Designing a nanobody against HypA

The target is HypA from a Clostridia bacterium, a maturation factor that helps deliver nickel to hydrogenases. The site combines a helical face, bearing both acidic and hydrophobic side chains, with the edge of a neighbouring strand.

The target sequence is: MHELALAQEMLVILNEEAARHRLKKVTGITLEVGVLANVVPEALSFAFEALTGDTIFEGATLVLHKIPVKAVCQDCGESYTALQIPFFCPQCKSNKASILAGTELHIVNLMGEAHDDY

The binder starts as this 126-residue nanobody: QVQLVESGGGSVQAGGSLRLSCAASGNTSSISIMGWFRQAPGKEREGVAALLTSDGSTYYADSVKGRFTVSLDNAKNTVYLQMNSLKPEDTALYYCAAKRYRPLGDGSYEYGPAYWGQGTQVTVSA

Folding the sequences together gives this model.
């Protein structure tokens, strides 16, 4: 999926979360991004810049937490983690794996300024 | 601090070409992505093209794919936008932008607000 399309979808969720928390300005956004999410962090950040002009998110700092791959080898059954792609089973060097983690793309946190209560 | 200066805008007939330049100066060592945005009157700003400084990978809006090419001259810290087969819809103020990254000690990366140039006008007549 194109990083611009991902950013558009995430911005819908971000607006909902900001409204739920009654934020008038968002200064920070924290995401979890799995190694396997097939997301280029720089491109995603640039896409957000394109979409957030004249919004409460304008100028917000983006923090990306990388989530490692957690895998089980399909050939030998070894459980392992990997911090990058490509990856291979450390025991038998197979490239066949069942993926347990590493595909995440989640909004973890918003930082900002709230509206005053009346 | 990073300064971005655009040049190369102008007026051209539909089907024509223009080449925009954006020179970066200042503390450029941690810039991770550079690219181009545009804003037409009464419209929201949109991304046009971007280039990763680490490996030269390029990204394009669907509306310009196949017509526009972004490139980088590392020696001059200058990003270019070659615009071919221009359409009246391409009329806009074109802005250069750059973002830097900052590694955090826990394996995370922080991407602060973009640095922006002042813009260069592109006008395409029917």
């Amino acid at each position: 999926m194109h990083e611009l399309a991902l950013a558009q979808e995430m911005l819908v969720i971000l607006n909902e979360e900001a409204a739920r928390h009654r934020l008038k300005k968002v200064t920070g956004i924290t995401l979890e991004v799995g190694v396997l999410a097939n997301v280029v962090p720089e491109a995603l950040s640039f896409a957000f810049e394109a979409l957030t002009g004249d919004t409460i998110f304008e100028g917000a700092t983006l923090v990306l937490h990388k989530i490692p791959v957690k895998a089980v080898c399909q050939d030998c059954g070894e459980s392992y983690t990997a911090l990058q792609i490509p990856f291979f089973c450390p025991q038998c060097k197979s490239n066949k794996a069942s993926i347990l983690a590493g595909t995440e793309l989640h909004i973890v946190n918003l930082m900002g300024e709230a509206h005053d209560d009346y | 601090q990073v300064q971005l200066v655009e040049s190369g805008g102008g007026s051209v007939q539909a089907g024509g070409s223009l080449r925009l330049s954006c020179a970066a100066s200042g503390n450029t060592s941690s810039i991770s992505i550079m690219g181009w945005f545009r804003q037409a009157p009464g419209k929201e700003r949109e991304g046009v093209a971007a280039l990763l400084t680490s490996d030269g990978s390029t990204y394009y809006a669907d509306s310009v794919k196949g017509r526009f090419t972004v490139s980088l001259d590392n020696a001059k810290n200058t990003v270019y936008l070659q615009m071919n087969s221009l359409k009246p819809e391409d009329t806009a103020l074109y802005y250069c932008a750059a973002k830097r990254y900052r590694p955090l000690g826990d394996g995370s990366y922080e991407y602060g607000p973009a640095y922006w140039g002042q813009g260069t006008q592109v006008t395409v007549s029917a």

Numbering runs sequentially along each chain, without an antibody scheme. All structures and binding effects here are computed estimates that only experiments could confirm.

In the starting model, the binder's I33, F37, A50 and A97 gather around target F46 on the helix, while its CDR3 loop pairs with the strand at target L62 and L64. Each new design is made from, and compared with, the best design so far.

Q: How would you characterise the impact of K99R on the bound state?

A: It is predicted to be greatly destabilised. In CDR3, K99 touches target F46, hydrogen-bonds to S45 and forms a salt bridge with E49. With arginine, the binder cannot be placed reliably. The charge is conserved, so the bulkier group may fit poorly. Lysine stays.

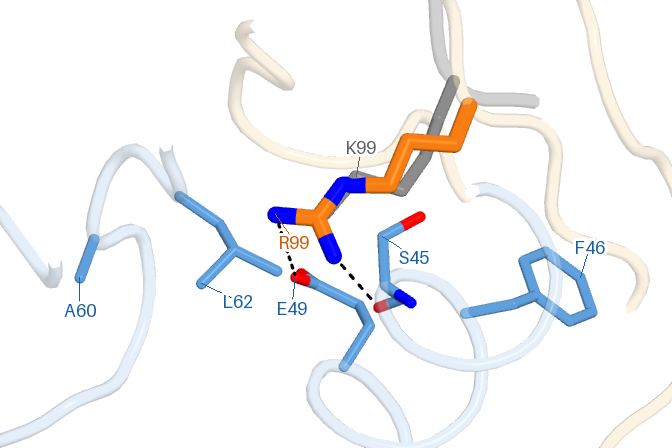
K99R is shown near target S45, F46 and E49, with the old side chain gray, the new one orange and target residues blue. Each close-up shows one of several predicted models, with close polar atoms joined by dashes; the discussion ignores those that don't recur across predictions.

Q: True or false: L52I with S108V makes the nanobody a weaker binder.

A: False, its predicted binding is stronger. In CDR2, I52 keeps leucine's contact with target E42 but leaves V40. In CDR3, V108 still rests against target H65 without serine's hydrogen bond, and binder G107 gains a backbone hydrogen bond with target K66. Valine's preference for strands may extend the pairing, though neither substitution is tested alone. Both carry forward.

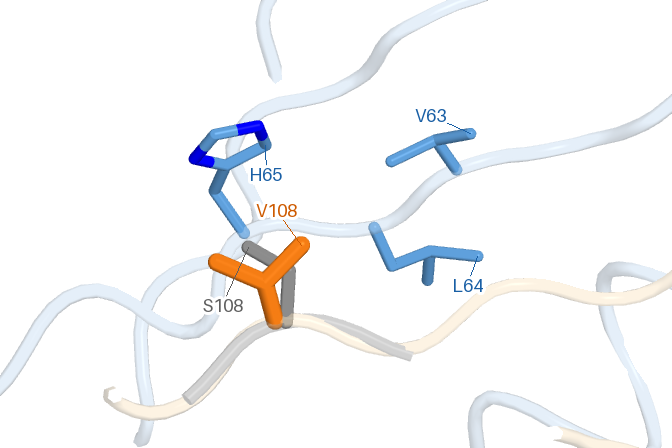
S108V is shown with target V63, L64 and H65.

Q: How would I33V with E110K change the interaction with the target?

A: It would be expected to weaken it greatly. Position 33 in CDR1 still meets target E42 and F46, and position 110 in CDR3 still meets target T61 and V63, while binder Y59 loses a contact with target M1. These contacts hardly explain the drop, which could stem from the smaller side chain, the reversed charge or both. Neither is kept.

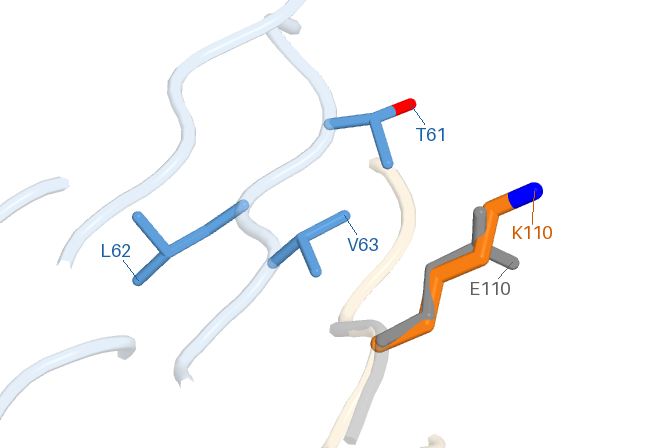
E110K is shown with target T61, L62 and V63.

Q: Does Y109M with Y111Q leave affinity intact?

A: No, predicted affinity drops sharply. These CDR3 tyrosines make backbone hydrogen bonds with target L64 and L62, respectively. Y109 also touches target K66, and Y111 lies against target P41, E42 and S45. Without the two rings, no reliable bound arrangement emerges. This design cannot separate their effects, and both tyrosines stay.

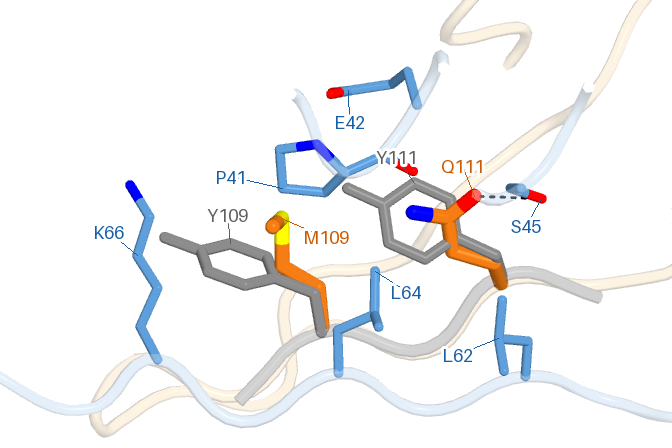
Y109M and Y111Q are shown with target P41, E42, S45, L62, L64 and K66.

Q: Which label suits K99I: beneficial, detrimental or neutral?

A: Detrimental, by prediction. Isoleucine touches target S45 and E49 but cannot make lysine's hydrogen bond or salt bridge. Both it and binder A97 also lose contact with target F46. In this setting, the polar bonds seem to be surrendered without compensation, and the substitution is dropped.

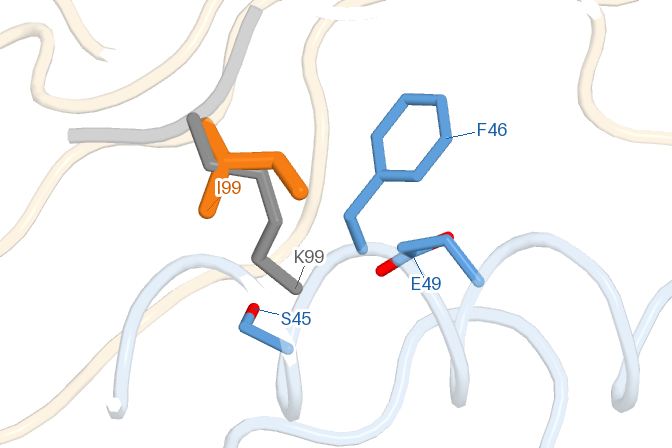
K99I is shown with target S45, F46 and E49.

Q: Is the Y101E variant a stronger binder?

A: Yes, it is predicted to be stronger. This CDR3 tyrosine has no consistent contact with the target, and the glutamate sits near target E42, where like charges would ordinarily repel. The contacts do not explain the gain. Y101E joins the best design so far.

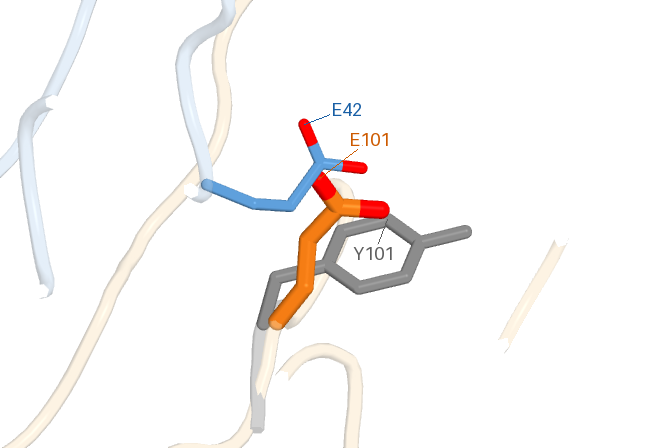
Y101E is shown with target E42.

Q: What is the impact of I33L on the bound state?

A: The modelled bound state is destabilised. Leucine reaches target E42 and F46 just as isoleucine does, so the contacts offer no clear cause. The two differ only in branching, which suggests that shape matters at this CDR1 position. Isoleucine stays.

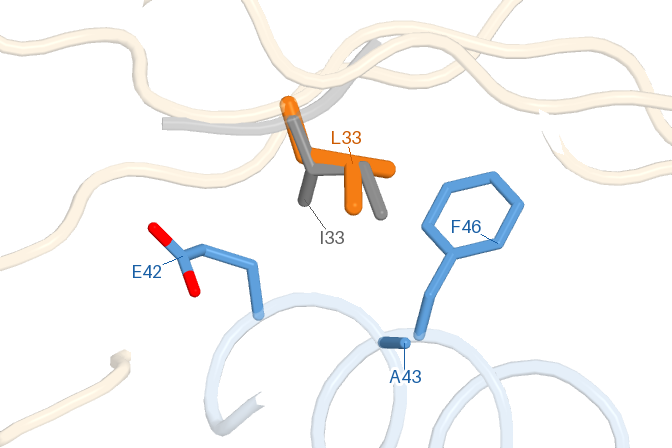
I33L is shown with target E42, A43 and F46.

Q: True or false: Y109F weakens binding.

A: False; predicted binding barely shifts. Phenylalanine preserves the backbone hydrogen bond with target L64 and the contact with K66, so the hydroxyl appears dispensable. With nothing gained, tyrosine remains.

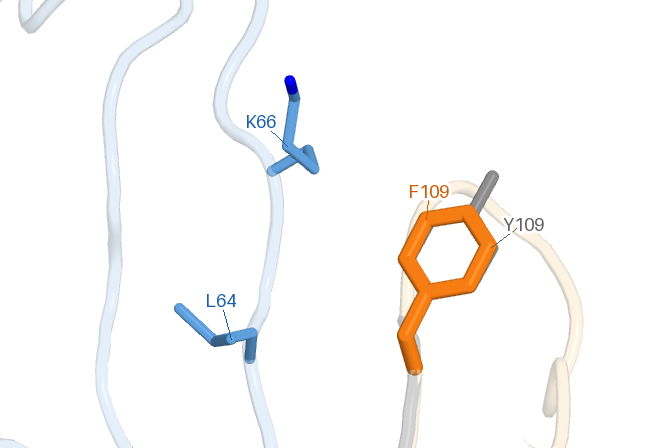
Y109F is shown with target L64 and K66.

Q: How would Y59F change the interaction?

A: By prediction, it would hardly change it. This CDR2 ring still lies against target M1 and A43, and now reaches V40 too. Either aromatic side chain seems to suit these largely nonpolar neighbours. The substitution is not adopted.

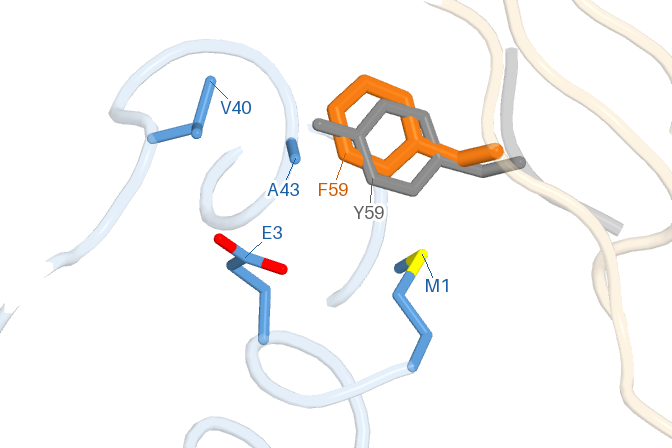
Y59F is shown with target M1, V40 and A43.

Q: Does Y111Q alone leave affinity intact?

A: No, computed affinity falls steeply. Glutamine keeps the backbone bond with target L62, touches L64 and even adds a hydrogen bond to S45, but loses P41 and E42. A flexible polar side chain apparently cannot replace a broad ring against the helix. This loss could also account for the earlier result with Y109M. Tyrosine stays.

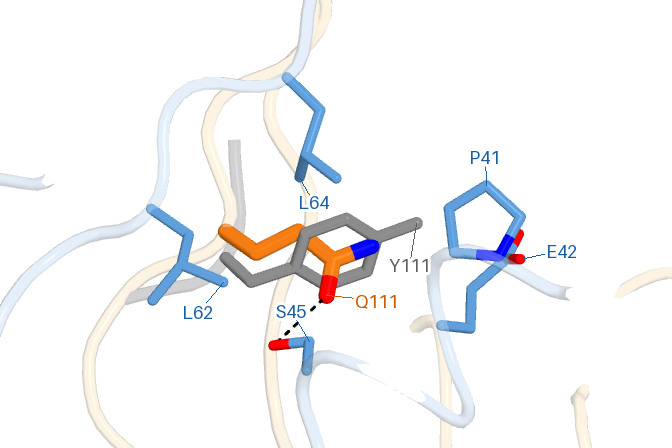
Y111Q is shown with target P41, E42, S45, L62 and L64.

Q: Is Y109E beneficial, detrimental or neutral?

A: Neutral, as modelled. Glutamate loses the contact with target K66 and forms no salt bridge to it, despite their opposite charges. The backbone bond with target L64 survives and may be what counts here. The best design so far is unchanged.

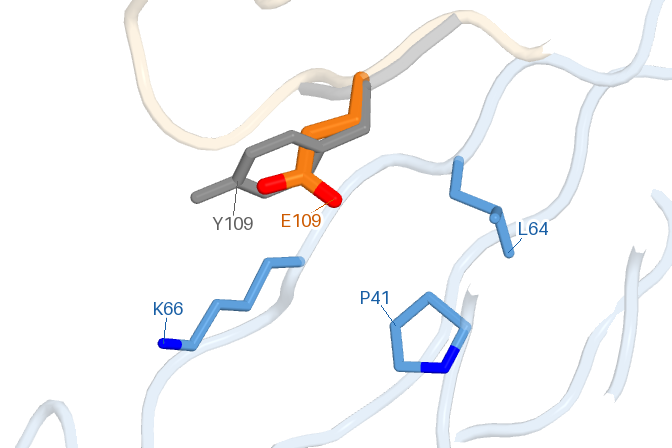
Y109E is shown with target P41, L64 and K66.

Q: Is the Y109S variant a stronger binder?

A: No, it is expected to bind about as well. Little serine likewise gives up target K66 while holding the backbone bond with L64. Strand pairing uses main-chain atoms, which probably explains why such different side chains serve. Y109 is retained.

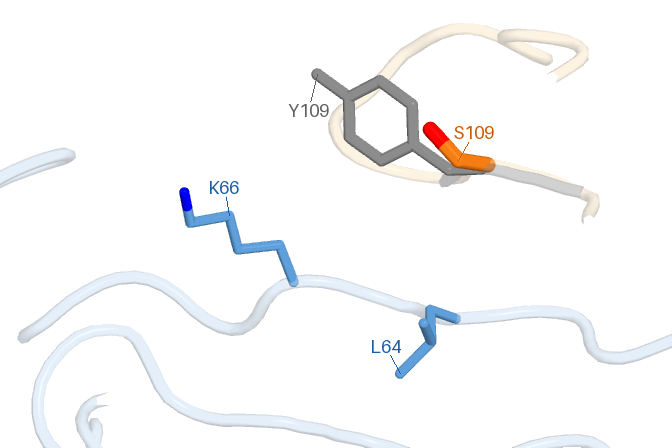
Y109S is shown with target L64 and K66.

Q: How would you characterise the effect of V108L on the bound state?

A: Its predicted stability is essentially unaltered. Leucine leans on target H65 as valine does, and the backbone of binder D106 gains a hydrogen bond to that histidine. An extra bond need not bring a net benefit, and valine stays.

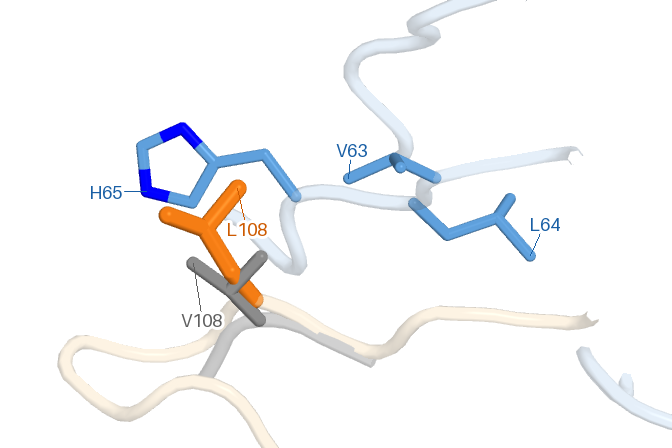
V108L is shown with target V63, L64 and H65.

Q: True or false: K99I, made now with E101 present, weakens binding.

A: False, predicted binding becomes stronger. Here lysine has no hydrogen bond with target S45 to lose, and isoleucine keeps contact with both S45 and F46. The salt bridge to target E49 goes, but the backbone of binder A114 gains a hydrogen bond to it. Binder A97 and W116 lose touch with target F46 and E49, respectively. Only Y101E separates this design from the earlier K99I, so it may let the loop seat isoleucine better. K99I carries forward.

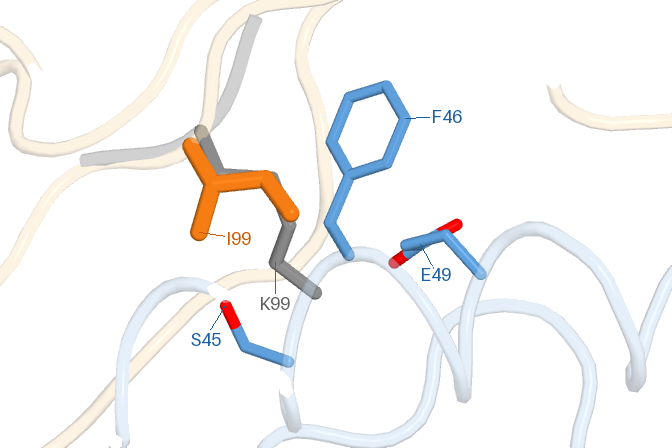
K99I is shown with target S45, F46 and E49.

Q: How would G107A with Y111F change the interaction?

A: It would be expected to weaken it. Both CDR3 positions keep their backbone bonds, and F111 touches target P41, E42 and S45, plus L64. Binder I99 and L104 gain contacts with target E49 and V63, respectively, but binder A114 loses its hydrogen bond to E49. That loss, reduced flexibility or the missing hydroxyl could be responsible, and this design cannot distinguish them. Neither substitution is kept.

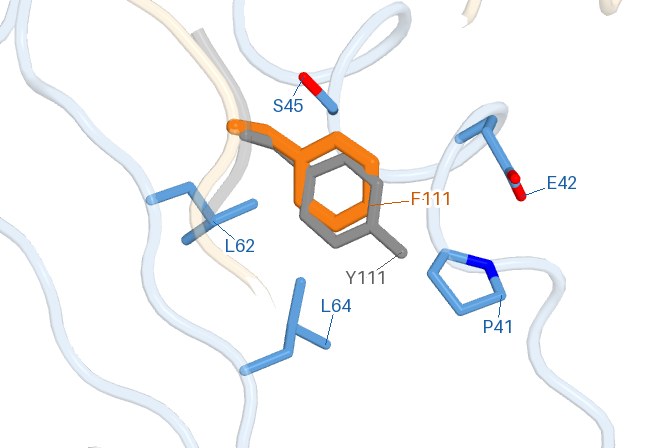
Y111F is shown with target P41, E42, S45, L62 and L64.

The best design overall carries L52I, K99I, Y101E and S108V, and is predicted to bind far better than the start, with a confidently modelled interface.

Its sequence is: QVQLVESGGGSVQAGGSLRLSCAASGNTSSISIMGWFRQAPGKEREGVAALITSDGSTYYADSVKGRFTVSLDNAKNTVYLQMNSLKPEDTALYYCAAIRERPLGDGVYEYGPAYWGQGTQVTVSA

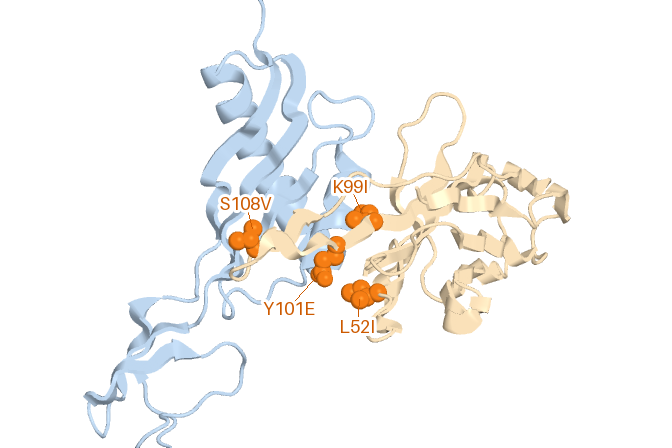
The final complex is shown with the target pale blue, the binder pale orange and side chains that differ from the start as orange spheres.

What, then, does HypA want from a binder? On the helix, the predictions favor hydrophobic side chains around target F46, supplied by binder I33, F37, A50 and I99, and a tyrosine at binder position 111 against target P41, E42 and S45. They favor glutamate at 101, and isoleucine at 99 only once that glutamate is present. Target E49 then takes a hydrogen bond from the binder's backbone.

Along the strand, they favor backbone pairing through binder G107, Y109 and Y111, with valine or leucine at 108, although valine's benefit is seen only together with I52. Binder position 109 accepts aromatic, acidic or small side chains, and 59 accepts either tyrosine or phenylalanine. The predictions argue most strongly against K99R, Y111Q and I33V paired with E110K, and also against I33L and G107A paired with Y111F.